# An antibody Fv against an Asgard MoaD/ThiS family protein

The surface that the binder covers on this target, a MoaD/ThiS family protein from the Asgard group, comprises a β-strand, adjoining loops and parts of nearby helices. Charged and nonpolar side chains lie close together across it. The binder is an antibody Fv, made of the variable domains of a heavy chain (HC) and a light chain (LC). Every structure and every verdict on binding here is computed, not measured.

Target sequence: MKIRIIGFVKKYFGFEEKEVHFEGKKRLDEILDFTDVPVNLMAVIVNEKAAKIDQEVENTDKVIITQIVAGGC

Starting binder: VH: QVQLQQWGAGLLKPSETLSLTCAVYGGSFRGYYWSWIRQPPGKGLEWIGEINHSGIYVYNPSLKSRVTMSVDTSKNQFSLKVSSVTAADTAVYFCARFRKKTGSIDVWGKGTTVTVSS VL: QSVLTQPPSASGTPGQRVSISCSGSSSNIGSNDVWWYQQLPGTAPKLLIFSNDERPSGVPDRFSGSKSGTSASLAISGLRSEDEADYYCAAWVSPTSAQVFGTGTKVTVL

Residues are numbered sequentially along each chain, not by an antibody scheme. Each mutant is built on and compared with the baseline, the best design so far.

## 1. HC E50Q

The HC E50Q mutant's predicted affinity probably stays level with that of the starting design. The mutation replaces a carboxylate in CDR-H2 with a neutral amide of similar size. Neither version can be placed reliably on the target, so contacts offer no explanation. The starting design remains the baseline.

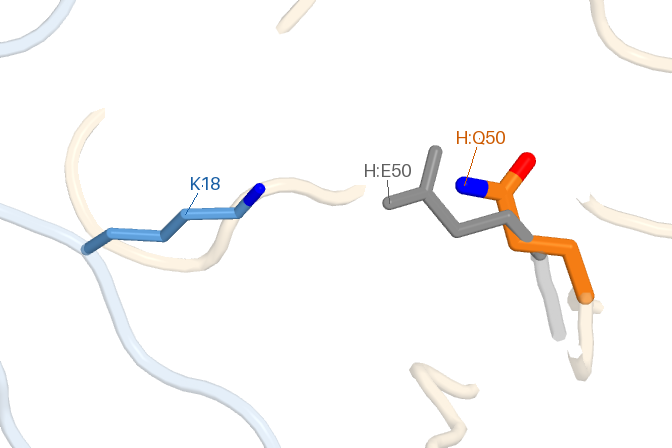
HC E50Q is shown near target Lys18, with the old side chain in gray, the new one in orange and the target residue in blue. Dashes in these pictures mark polar contacts in a single prediction; the discussion ignores those that don't recur across predictions.

## 2. HC Y57L and LC S97E

Introduced together, HC Y57L and LC S97E give a predicted affinity that is compromised. CDR-H2 loses an aromatic ring while CDR-L3 gains a negative charge. The binding geometry is uncertain before and after, and the loss cannot be assigned to either mutation. Both are dropped.

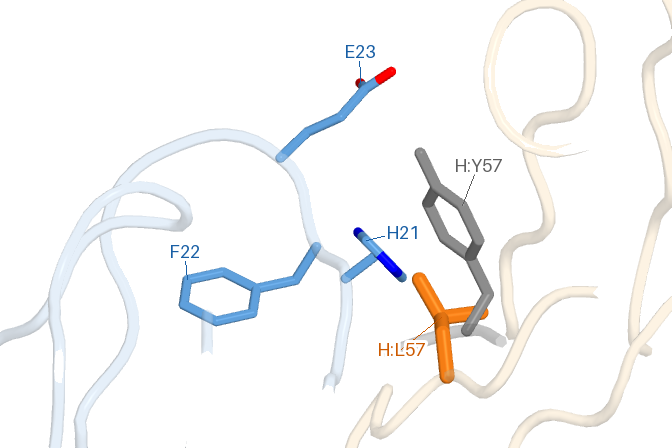
HC Y57L is shown with target His21, Phe22 and Glu23.

## 3. LC S97D

With LC S97D, the complex is expected to form less readily. There is still no dependable arrangement from which to read contacts. If this part of CDR-L3 approaches target Glu17 and Glu19, an added acid would meet repulsion, an inference that also fits the preceding glutamate mutant. The baseline keeps its serine.

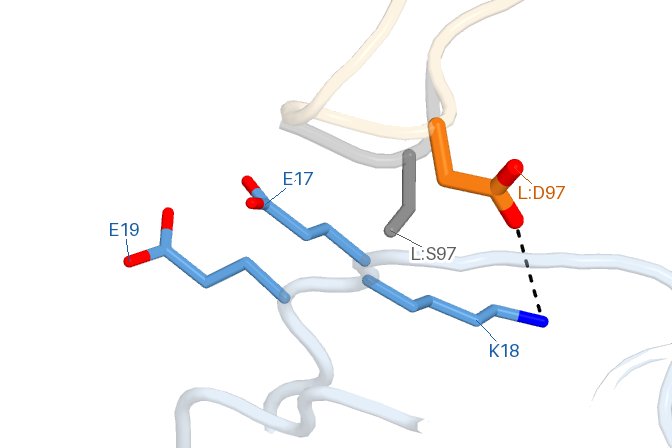
LC S97D is shown with target Glu17, Lys18 and Glu19.

## 4. HC I56V and LC D33N

For HC I56V with LC D33N, the prediction is improved binding to the target. The binder now adopts a defined position, in which HC Val56 of CDR-H2 nestles against target Val20, Phe22, Lys26 and Ile31. Valine keeps the β-branch of isoleucine but is one carbon smaller, and may fit this largely nonpolar patch more comfortably.

LC Asn33, in CDR-L1, makes no persistent contact in this mutant, although removing an acid could help against a glutamate-rich surface. The two contributions cannot be separated, and both mutations enter the baseline.

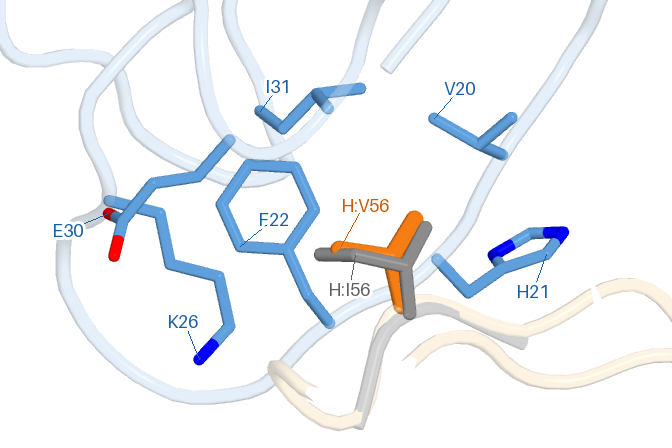
HC I56V is shown with target Val20, His21, Phe22, Lys26, Glu30 and Ile31.

## 5. HC Y57P

The HC Y57P mutant's computed affinity probably sinks below the baseline. HC Tyr57 rests against target His21, and the two residues share a hydrogen bond between their backbones. Proline has neither an aromatic ring nor a backbone NH, and it restricts the shape of the chain, so it plausibly disturbs both interactions. The mutant no longer has a well-defined position on the target and is set aside.

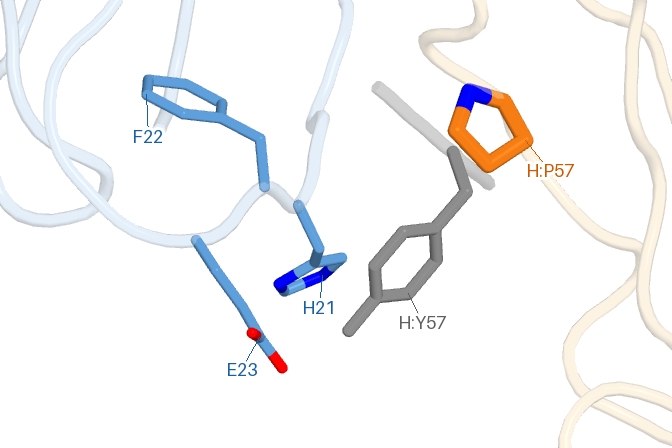
HC Y57P appears beside target His21, Phe22 and Glu23.

## 6. HC V56L and LC N32D

Introduced into the binder, HC V56L and LC N32D give a modelled affinity that is severely compromised. The baseline seats HC Val56 against target Val20, Phe22, Lys26 and Ile31, whereas the mutant cannot be placed with confidence. Leucine is longer and branches farther from the backbone, which may spoil that fit. LC Asn32, in CDR-L1, has no stable contact to lose at this stage, but a new negative charge there could also be responsible. Neither mutation is retained.

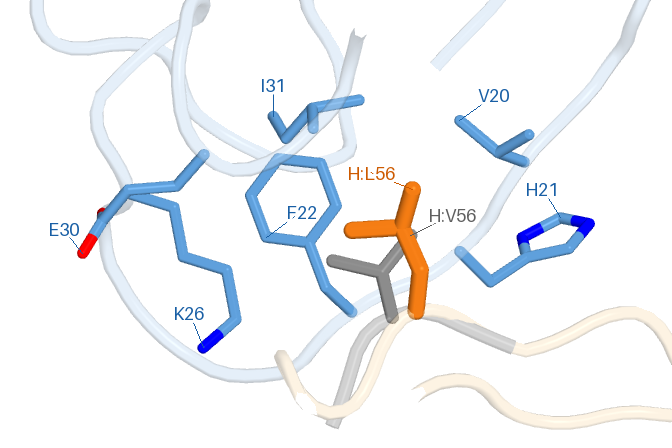
HC V56L appears among target Val20, His21, Phe22, Lys26, Glu30 and Ile31.

## 7. HC R99G

With HC R99G, the complex is predicted to form far more readily. Neither arginine nor glycine at this CDR-H3 position makes lasting contact with the target, so direct interactions do not explain the gain. Removing a long, charged side chain may relieve crowding, or glycine may let the loop take a more suitable shape. The mutation joins the baseline.

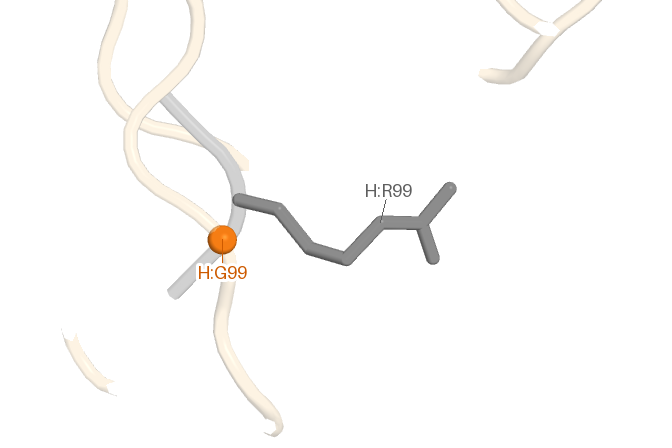
HC R99G is shown with no target residue near enough to be drawn.

## 8. HC E50Q

For HC E50Q on the present baseline, the prediction is greatly impaired binding. HC Glu50 forms a salt bridge with target Lys18, while glutamine holds no consistent contact. Because the side chains are nearly the same size, the lost charge is the likely cause, and glutamate stays.

The same mutation makes little difference in the starting design. Presumably a salt bridge contributes only once the rest of the interface holds its partners together.

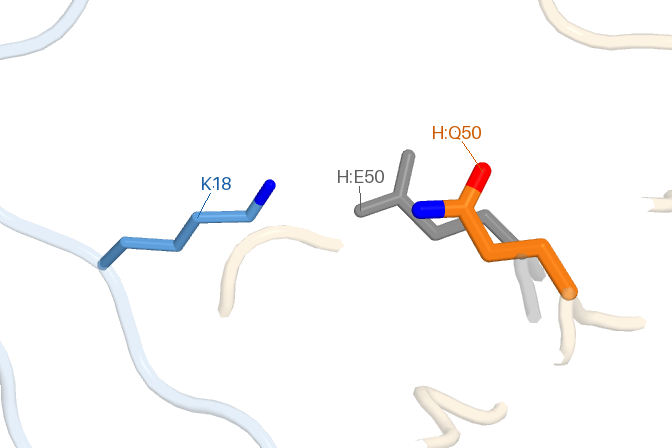
HC E50Q appears with target Lys18.

## 9. LC S94N

The LC S94N mutant's predicted affinity probably stays level with the baseline. Serine at this CDR-L3 position only grazes target Glu17, and asparagine does the same. The site appears peripheral enough to accept either small polar residue. The baseline is unchanged.

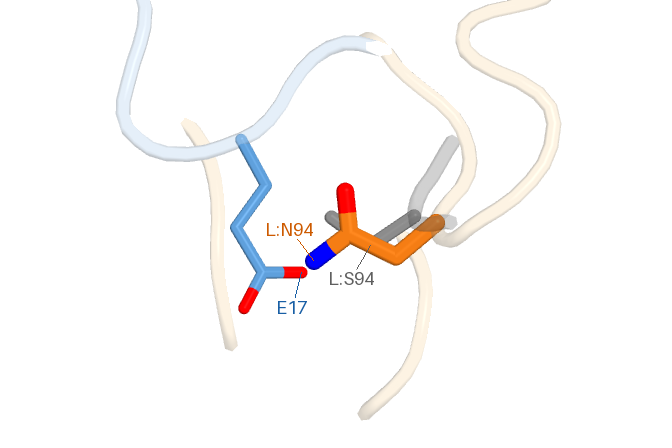
LC S94N is shown near target Glu17.

## 10. HC N52Q and LC P95L

Together, HC N52Q and LC P95L give a computed affinity that is sharply reduced. HC Asn52, in CDR-H2, hydrogen-bonds to the backbone of target Glu30. Glutamine, longer by a methylene, merely brushes target Glu30 and Ile31, and the bond from HC Tyr33 to the backbone of target Ile31 disappears as well.

In CDR-L3, leucine gives up the faint contact of LC Pro95 with target Glu19 and may loosen the loop. The lost hydrogen bonds are a plausible cause, but either mutation could contribute. Both are discarded.

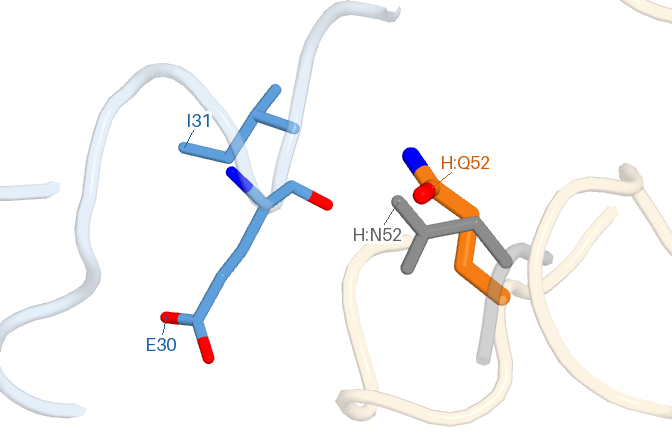
HC N52Q is shown with target Glu30 and Ile31.

## 11. HC N52I

With HC N52I, the complex is expected to form far less readily. Isoleucine lies against target Ile31, but its side chain cannot hydrogen-bond to the backbone of target Glu30, and HC Tyr33 again loses its bond to target Ile31. New packing, of HC Ser54 against target Glu30 and of LC Trp92 against target Gly14 and Phe15, does not compensate.

Both replacements at HC position 52 suggest that a short amide is needed to engage the target backbone and support the nearby tyrosine. Asparagine stays.

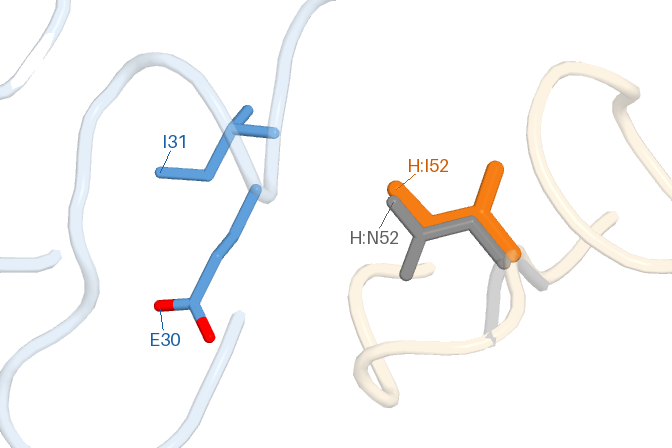
HC N52I appears beside target Glu30 and Ile31.

## 12. HC Y57T

The prediction for HC Y57T is strongly impaired binding. Threonine preserves the backbone pairing with target His21 and adds a hydrogen bond to that residue's backbone, while LC Ser97 gains bonds to the backbone of target Glu17 and Lys18. What disappears is the packing of tyrosine against target His21.

The ring therefore seems worth more than the added polar contacts, which must compete with water. That reading also fits the poorer mutants carrying leucine or proline here. The baseline keeps tyrosine.

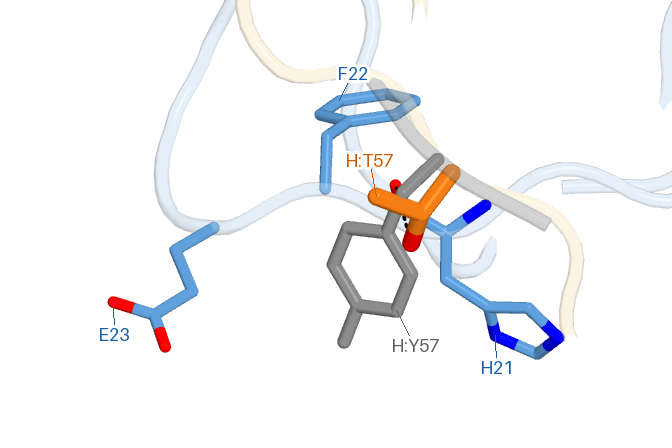
HC Y57T is shown with target His21, Phe22 and Glu23.

## 13. LC S97G

Introduced into the binder, LC S97G gives a predicted affinity that is improved. Serine leans on target Lys18 and hydrogen-bonds to the backbone of target Glu19, whereas glycine only skims target Glu17, Lys18 and Glu19.

The local contacts do not explain the gain, but the interface shifts elsewhere. HC Ser54 now presses against target Lys26, and LC Ser31 gains a backbone hydrogen bond to target Lys10 and packing against target Glu16. In exchange, HC Ser54 loses its bond to the backbone of target Glu30, and HC Lys100 its salt bridge with target Asp33. Glycine may allow the Fv as a whole to settle more favorably. The mutation is carried forward.

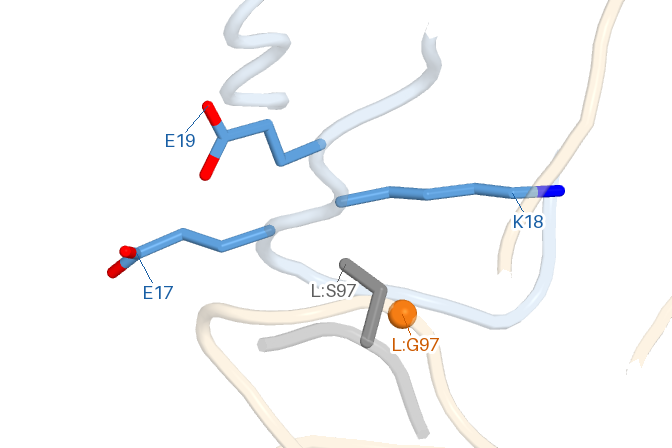
LC S97G appears with target Glu17, Lys18 and Glu19.

## 14. HC V58W

The HC V58W mutant's modelled affinity probably sinks far below the baseline. Valine at this CDR-H2 position sits against target Val20, while tryptophan lies against target Glu19 and His21 instead. HC Lys100 regains its salt bridge with target Asp33, but HC Ser54 loses its packing against target Lys26, and LC Ser31 its contacts with target Lys10 and Glu16. The indole is apparently too bulky for valine's place and shifts the binder. Valine is retained.

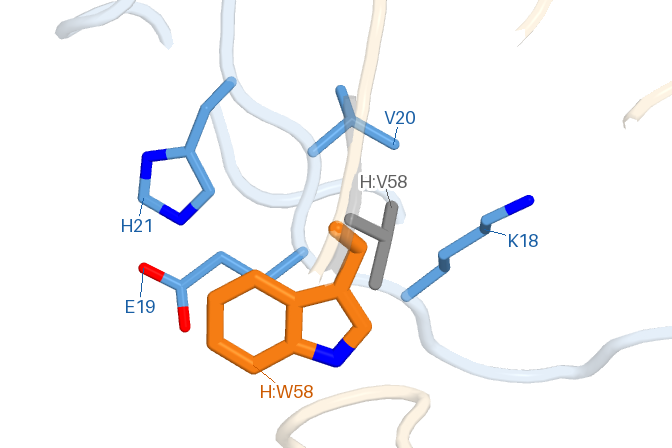
HC V58W is shown with target Lys18, Glu19, Val20 and His21.

## 15. HC Y33F

With HC Y33F, the complex is predicted to form less readily. The mutation removes only a hydroxyl from CDR-H1, and the hydrogen bond to the backbone of target Ile31 goes with it. Phenylalanine makes just glancing contact with target Lys18, Val20 and Ile31.

HC Asn52 switches from the backbone of target Glu30 to that of Ile31, and HC Ser54 trades packing against target Lys26 for a bond to the backbone of target Glu30. HC Val58 reaches target Lys18, while LC Ser31 loses its bond to target Lys10. This reshuffling apparently fails to make up for the hydroxyl, and tyrosine stays.

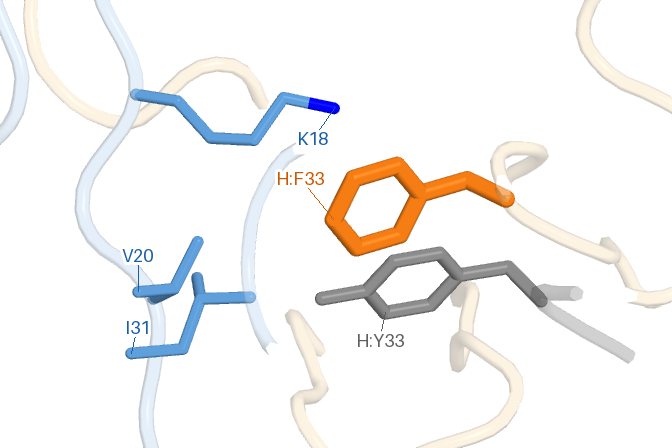
HC Y33F is shown with target Lys18, Val20 and Ile31.

## What this surface favors

The best design is the baseline established by mutant 13, carrying HC I56V, HC R99G, LC D33N and LC S97G. It is predicted to bind far better than the starting design, through a confidently modelled interface.

Final binder: VH: QVQLQQWGAGLLKPSETLSLTCAVYGGSFRGYYWSWIRQPPGKGLEWIGEINHSGVYVYNPSLKSRVTMSVDTSKNQFSLKVSSVTAADTAVYFCARFGKKTGSIDVWGKGTTVTVSS VL: QSVLTQPPSASGTPGQRVSISCSGSSSNIGSNNVWWYQQLPGTAPKLLIFSNDERPSGVPDRFSGSKSGTSASLAISGLRSEDEADYYCAAWVSPTGAQVFGTGTKVTVL

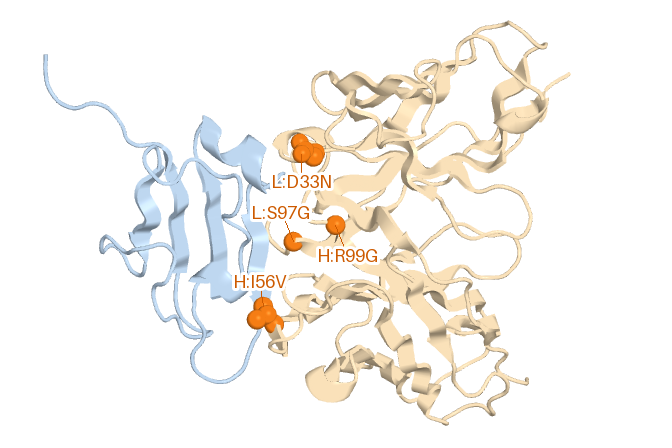
The whole final complex is shown with the target in pale blue, the binder in pale orange and the side chains that differ from the start as orange spheres.

The predictions favor a binder that pairs with the target's strand, backbone to backbone: HC Tyr57 with target His21, and LC Pro95 and Thr96 with target Glu19. Alongside, they favor an aromatic ring at HC 57, compact nonpolar side chains at HC 56 and 58 over target Val20, and an acid at HC 50 opposite target Lys18. The hydroxyl of HC Tyr33 and the short amide of HC Asn52 secure the target backbone at Ile31 and Glu30. LC Ser31, Asn32, Asn33 and Trp92 cover the target loop from Gly14 to Glu16, although the preferences at LC 32, LC 33 and HC 56 rest only on paired mutations.

Glycine is favored at HC 99 and LC 97, perhaps for the room or flexibility it provides. The predictions argue against an acid at LC 97, great bulk at HC 58, loss of the ring at HC 57 or the charge at HC 50, and replacements at HC 33 or 52 that give up hydrogen bonds to the target backbone.